# Reading a nanobody interface, side chain by side chain

A tyrosine sits on a helix of a bacterial DUF3791 domain-containing protein, with leucines and acidic residues for neighbors. That mix of oily and charged surface is the target site for the nanobody variants compared here. Nothing was measured at the bench: every structure and outcome came from a predictive model.

Target sequence: MRTNQEELEKFYIQSLDSDIINFLAEKQNMDTRLAMDIYYRSLLCKQVHNGENGIQYLDYKYLVEDLLENEEELFM

Starting nanobody: DVQLVESGGGLVQPGGSLRLSCAASGFTFSSYNMGWFRQAPGKEREFIGAIRWKSGSPYYAVSEKGRFTISRDNSKNTLYLQMNSLRPEDTAVYYCAAGASKGLKITPEAYDYWGQGTLVTVSS

Predicted structure:
């Protein structure tokens, strides 16, 4: 059973996921469902959800730039 | 051997500007994400920002208020930190750091190599 603090962190991450997906879709002029599929398959998503290197606390626009720069294969 | 050497620190008045440099050697500079940290007396090392290896686009800590600009010159193996509108609370030892992996890094543990630091003192 999760604590209230764990539930708040879950909501924070869910909001961050949404921001990333929406910005990715806008920046790449693609359907939101496609952007969602790309993001959830990405290493970035795993890093955000695992809290790797503290990146979940960076501005989401920086995270989308990282995805585009480092995971180009996801867009082929 | 990998070396990172910061320079450009010193005494500056509040409101002033300072440009720090970090000269790098012993690795392929253009293949590394480079970052700046600072450590005030009695505090933990604080992330300022870093610059991506491929695009050269910087990213900054959420707490950064836009007074600092990071750039790099791959032809000179040099990382820069331009600091404007300096305040007494910016007094710290400033460190450059290099990370070999491609991902974003904001914790000290994510960086592989460190300089010895350069002291910036902001005081009247």
């Amino acid at each position: 059973m999760r604590t209230n603090q764990e539930e708040l962190e879950k909501f924070y991450i869910q909001s961050l996921d949404s921001d990333i997906i929406n910005f990715l879709a806008e920046k790449q002029n693609m359907d939101t469902r496609l952007a969602m599929d790309i993001y959830y398959r990405s290493l970035l998503c795993k890093q955000v959800h695992n809290g790797e290197n503290g990146i979940q606390y960076l501005d989401y626009k920086y995270l989308v730039e990282d995805l585009l720069e480092n995971e180009e294969e996801l867009f082929m | 051997d990998v070396q990172l050497v910061e320079s450009g620190g010193g005494l500056v008045q509040p409101g002033g500007s300072l440009r720090l440099s970090c000269a790098a050697s012993g690795f392929t500079f253009s293949s590394y994400n480079m970052g700046w940290f600072r450590q005030a007396p009695g505090k933990e090392r604080e992330f300022i920002g870093a610059i991506r290896w491929k695009s050269g686009s910087p990213y900054y800590a959420v707490s950064e208020k836009g007074r600092f600009t990071i750039s790099r010159d791959n032809s000179k193996n040099t990382l820069y930190l331009q600091m404007n509108s300096l305040r007494p609370e910016d007094t710290a030892v400033y460190y450059c750091a290099a990370g070999a992996s491609k991902g974003l890094k904001i914790t000290p543990e994510a960086y592989d190599y460190w300089g010895q630091g350069t002291l910036v003192t902001v005081s009247s």

Residues are numbered sequentially along each chain, not by an antibody scheme. In the starting model, the binder's Y59, in the CDR2 loop, and L104, in CDR3, both rested against that tyrosine, target Y62. Each trial began from the best design so far, and only improvements were carried forward.

## 1. R52→H + I106→Y

The predicted effect of R52→H + I106→Y was strongly negative. Binder R52 had formed salt bridges with target E65 and E69 and a hydrogen bond to the backbone of Y62, while binder I106 lay against target G54 and L58. The variant could not be placed reliably. Histidine, shorter than arginine and mostly neutral, may have lost the salt bridges, but this trial could not separate the replacements.

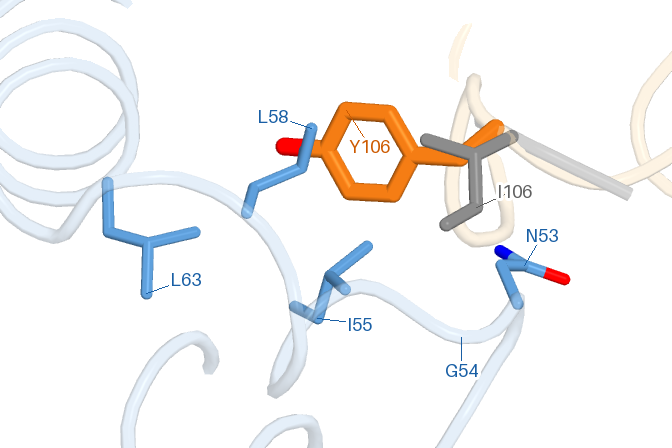
I106→Y overlaid on the earlier pose, with the old side chain in gray, the new one in orange, and target N53, G54, I55, L58 and L63 in blue. The close-ups each come from a single predicted structure, whose polar contacts are dashed; only those that persist from model to model count as bonds in the text.

## 2. L104→R

L104→R was predicted to weaken binding greatly. The binder's leucine had nestled among target L58, Y62, L63 and D66, and with arginine the model found no convincing arrangement. Burying a charge in this largely hydrophobic patch was probably costly, even with an aspartate nearby.

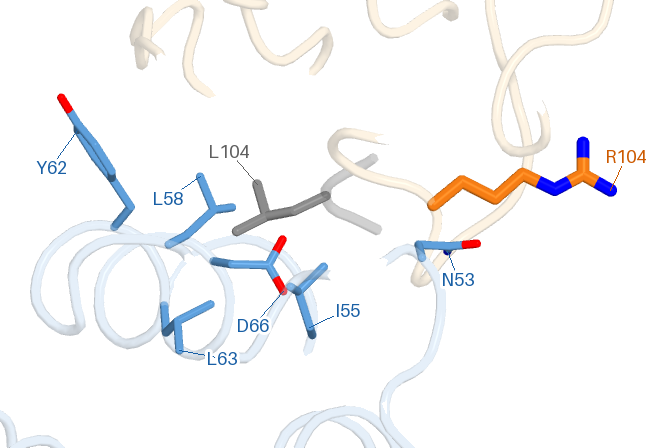
L104→R overlaid on the earlier pose, near target L58, Y62, L63 and D66.

## 3. P58→M

The calculation disfavored P58→M. Binder P58 had only grazed target Y62, yet the variant's placement became uncertain. So faint a contact does not explain the result; proline's rigidity may have helped shape CDR2.

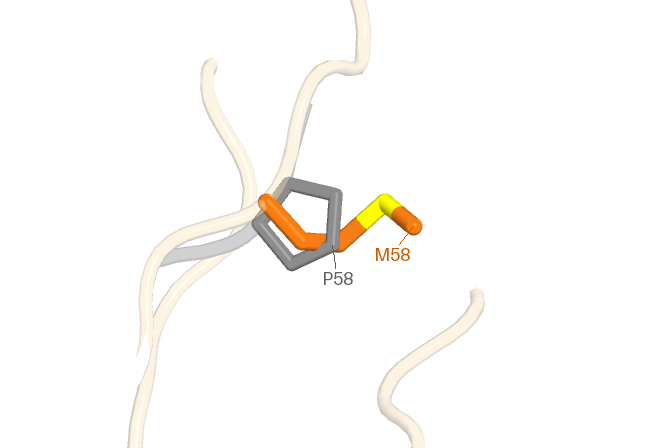
P58→M, with no target residue close enough to be drawn.

## 4. W53→L + L104→F

With W53→L + L104→F, the nanobody was much less likely to bind, by the model. Binder W53 had just brushed target E69 and N70, whereas binder L104 sat in the hydrophobic patch. No dependable complex emerged. Phenylalanine may have been too bulky, though losing the tryptophan could also have mattered.

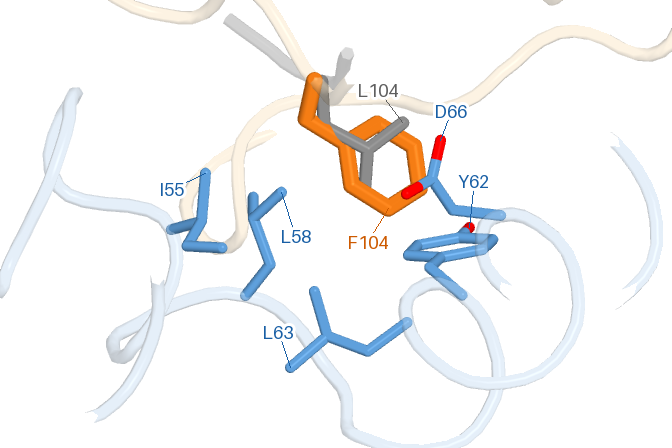
L104→F beside target I55, L58, Y62, L63 and D66.

## 5. L104→N

L104→N was predicted to be very harmful. Leucine's contacts with target L58, Y62, L63 and D66 gave way to an unresolved interface. Asparagine is close to leucine in size but polar, which suggests that filling the space was not enough without hydrophobic character.

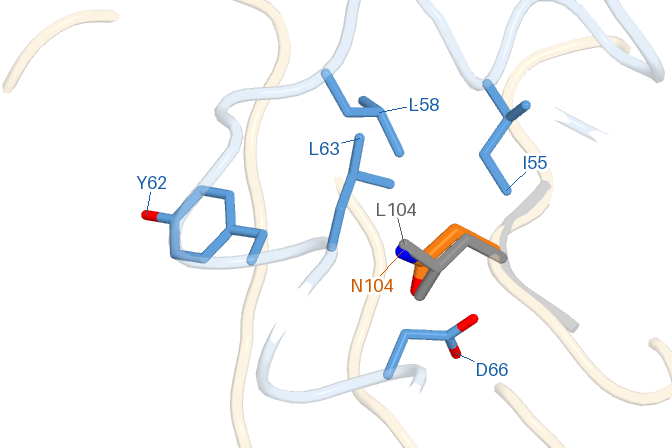
L104→N among target I55, L58, Y62, L63 and D66.

## 6. K102→G + A110→S

K102→G + A110→S was predicted to be harmless but no real help, and was not kept. Binder K102 had skimmed target D66 and N70, and glycine retained only a faint touch on N70. Binder A110 had leaned on target N53, while serine found no lasting partner. These contacts appeared dispensable, unless opposing effects canceled.

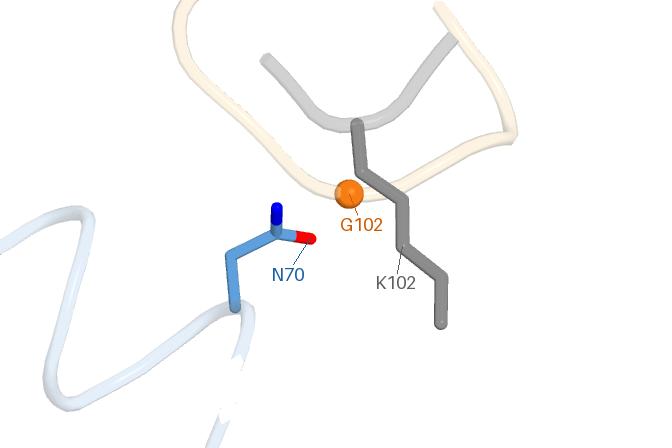
K102→G near target N70.

## 7. W53→R + K105→L

The calculation heavily disfavored W53→R + K105→L. Binder W53 had made only glancing contact with target E69 and N70, as had binder K105 with target N53. The variant had no trustworthy placement, which those contacts do not explain. Both trials replacing W53 fared badly, hinting at a role in supporting the loop, but neither changed it alone.

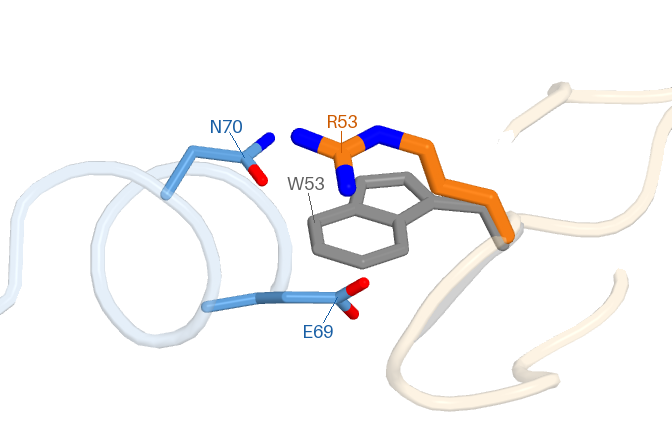
W53→R overlaid on the earlier pose, beside target E69 and N70.

## 8. R52→K

R52→K was predicted to strengthen binding, and the variant became the best design so far. Lysine kept the salt bridges to target E65 and E69, but gave up arginine's packing against E69 and its hydrogen bond to the Y62 backbone. Elsewhere, binder K105 settled against target N53, and binder K54 lost its contacts with target E69 and E72. A flexible positive side chain suits this acidic stretch, although the contacts do not show why lysine did better.

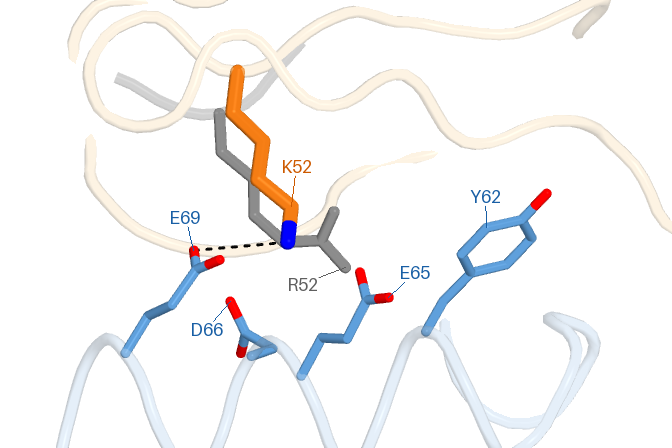
R52→K with target Y62, E65, D66 and E69.

## 9. I106→Y

On its own, I106→Y had a positive predicted effect and was carried forward. Tyrosine preserved the backbone-to-backbone hydrogen bond with target N53 and the packing against G54 and L58, and also reached target Y57. Binder F47 took over from binder V62 in contacting target L58.

The broad ring probably covered this target loop more fully. That casts suspicion on the histidine in trial 1, although the tyrosine was here tested alongside K52.

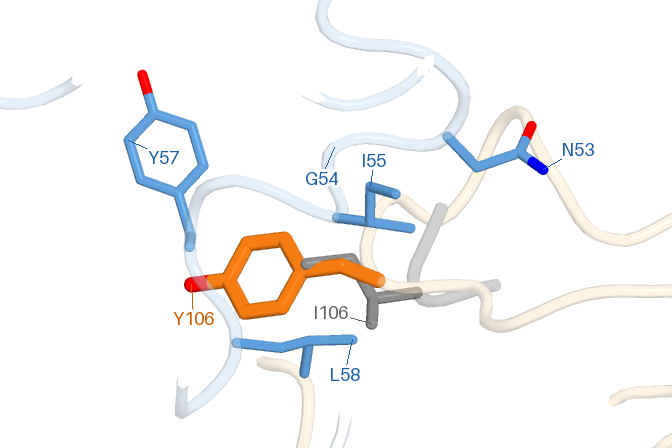
I106→Y against target N53, G54, I55, Y57 and L58.

## 10. Y59→W

Y59→W made binding far less likely, by the model. Binder Y59 had lain against target L58 and Y62, and with tryptophan the complex was no longer well defined. The larger double ring may not have fitted the same space.

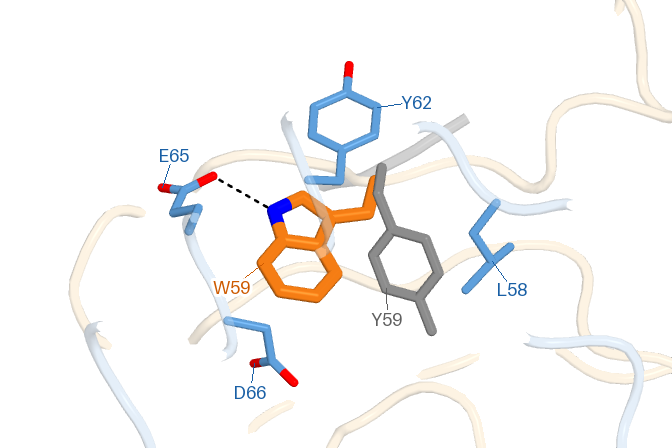
Y59→W near target L58, Y62, E65 and D66.

## 11. Y59→I

For Y59→I, the predicted effect was large and negative. The model could not settle on an interface to replace the one in which tyrosine met target L58 and Y62. Since both branched isoleucine and bulky tryptophan did poorly, tyrosine's particular shape, or perhaps its hydroxyl, seemed to matter more than hydrophobicity alone.

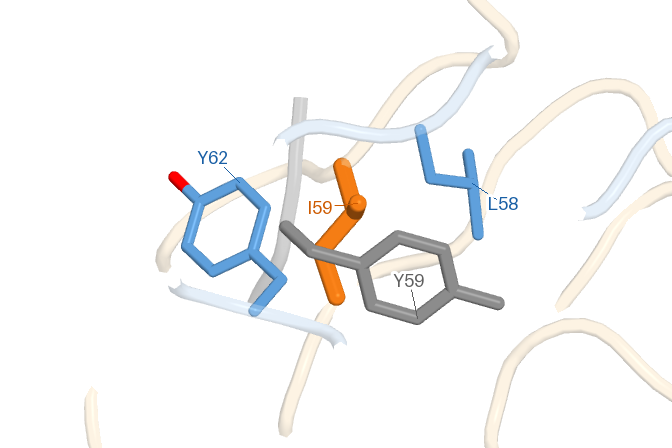
Y59→I beside target L58 and Y62.

## 12. A100→G + Y106→V

A100→G + Y106→V was predicted to weaken binding. Binder position 100 had no stable target contact before or after. Valine at 106 held the backbone hydrogen bond to target N53 and still met G54 and L58, but no longer reached Y57. Target L58 also traded binder F47 back for V62. This reversal of trial 9 points to the missing ring, though added flexibility from glycine could have contributed.

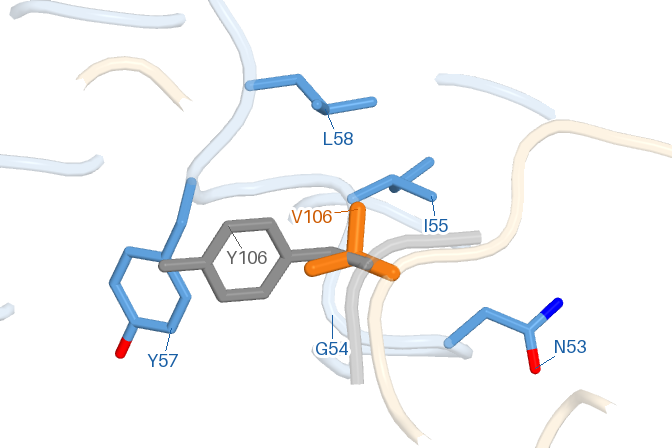
Y106→V with target N53, G54, I55, Y57 and L58.

## 13. L104→D + Y106→W

L104→D + Y106→W was strongly disfavored by the calculation. Binder L104 had occupied the hydrophobic patch and binder Y106 had covered target G54, Y57 and L58; the new contacts were too uncertain to read. Aspartate would bring a negative charge among leucines and close to target D66, a plausible cause. The tryptophan's own effect remained unknown.

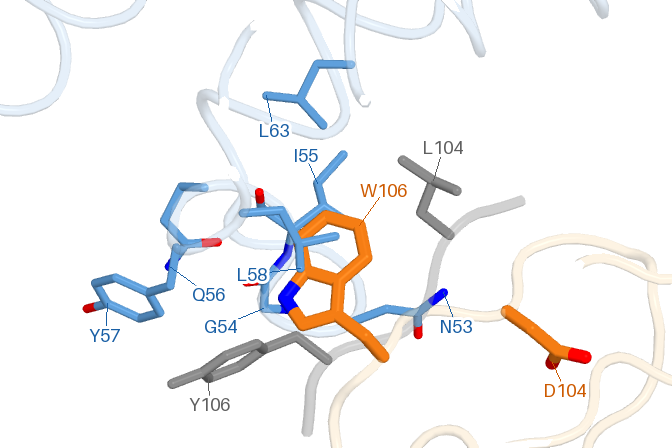
L104→D + Y106→W overlaid on the earlier pose, with target N53, I55, Y57, L58 and L63.

## 14. G103→R + K105→G

G103→R + K105→G was predicted to be helpful, and both replacements were kept. Binder G103 had scarcely reached target D66. Arginine stretched along target D66, N70 and E71, forming salt bridges with D66 and E71.

At binder position 105, glycine exchanged lysine's packing against target N53 for light contact with N53 and I55, while binder T107 gained a hydrogen bond to the N53 backbone. The new charge pairing is an attractive explanation, but a more pliable loop may also have helped.

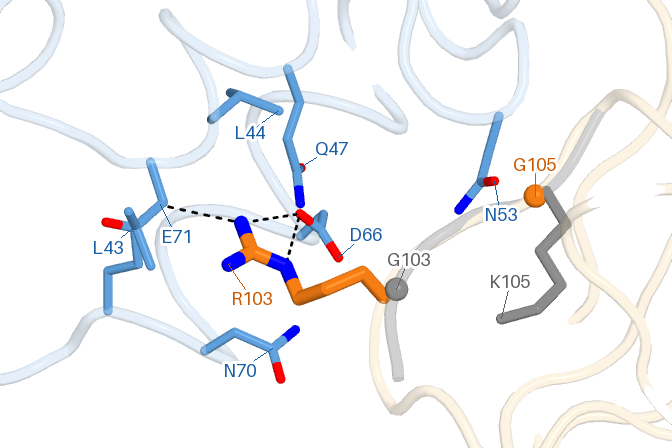
G103→R + K105→G with target residues including Q47, N53, D66, N70 and E71.

## 15. R103→A

R103→A was predicted to weaken binding sharply. Alanine lost the contacts with target D66, N70 and E71 and only brushed Q47 and N53. The disturbance spread: binder K52 swapped its salt bridge with target E65 for one with D66, and binder L104 came away from target Y62 and L63. Because G105 stayed in place, this trial isolated the arginine, which appeared both to pair with the acids and to steady the surrounding interface.

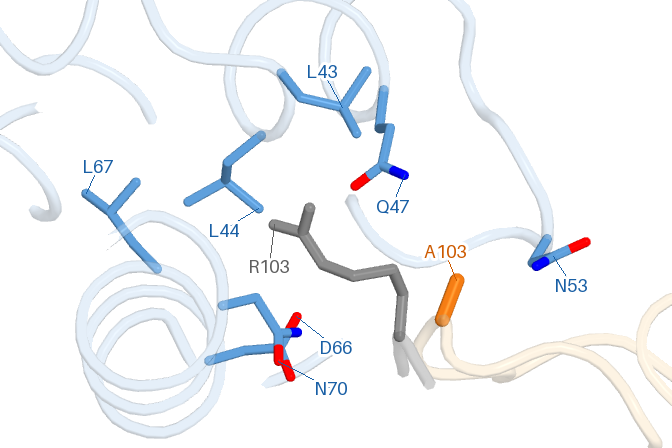
R103→A near target residues including Q47, N53, D66 and N70.

## 16. Y59→F + L104→R

Together, Y59→F + L104→R were predicted to be highly harmful. Both original binder residues had pressed against target L58 and Y62, and the variant could not be positioned with any certainty. Arginine at 104 had already done badly alone, so the result says little about removing the hydroxyl of Y59.

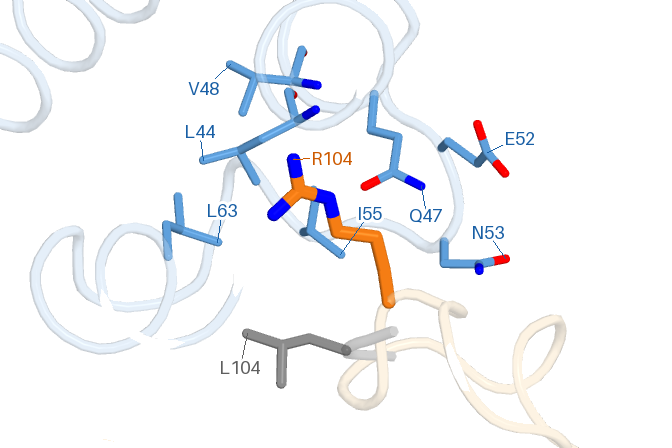
L104→R overlaid on the earlier pose, with target residues including L44, Q47, N53, I55 and L63.

## What this target wants from a binder

The best design overall came from trial 14 and carried R52→K + G103→R + K105→G + I106→Y. The calculation favored it over the start by a wide margin and modelled its interface confidently.

Final nanobody: DVQLVESGGGLVQPGGSLRLSCAASGFTFSSYNMGWFRQAPGKEREFIGAIKWKSGSPYYAVSEKGRFTISRDNSKNTLYLQMNSLRPEDTAVYYCAAGASKRLGYTPEAYDYWGQGTLVTVSS

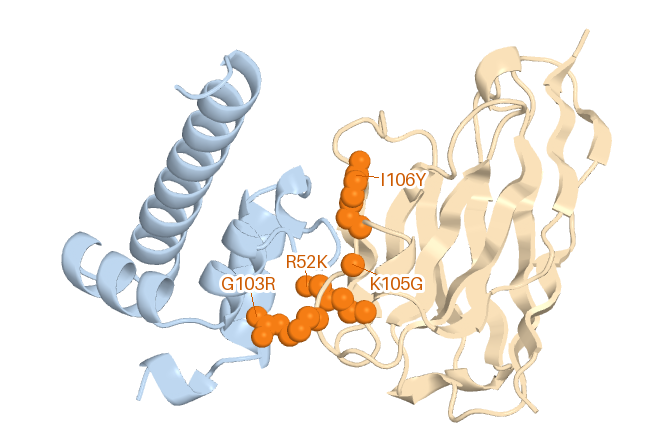
The whole final complex, with the target in pale blue, the binder in pale orange and the side chains that differ from the start as orange spheres.

The predictions favor a closely fitted hydrophobic center, with binder L104 against target L58, Y62 and L63, and binder Y59 sharing L58 and Y62. Beside it, they favor positive charges that reach the target's acids: lysine at binder position 52 for E65 and E69, and arginine at 103 for D66 and E71. Along the target loop from N53 to L58, they prefer tyrosine to isoleucine at binder position 106, with binder Y106 and T107 hydrogen bonding to the backbone of target N53.

The predictions argue against polar or charged residues at binder position 104, tryptophan or isoleucine at 59, alanine at 103 and methionine in place of P58. Histidine at 52, phenylalanine at 104 and replacements of binder W53 also deserve caution, although each was disfavored only in combination with another change.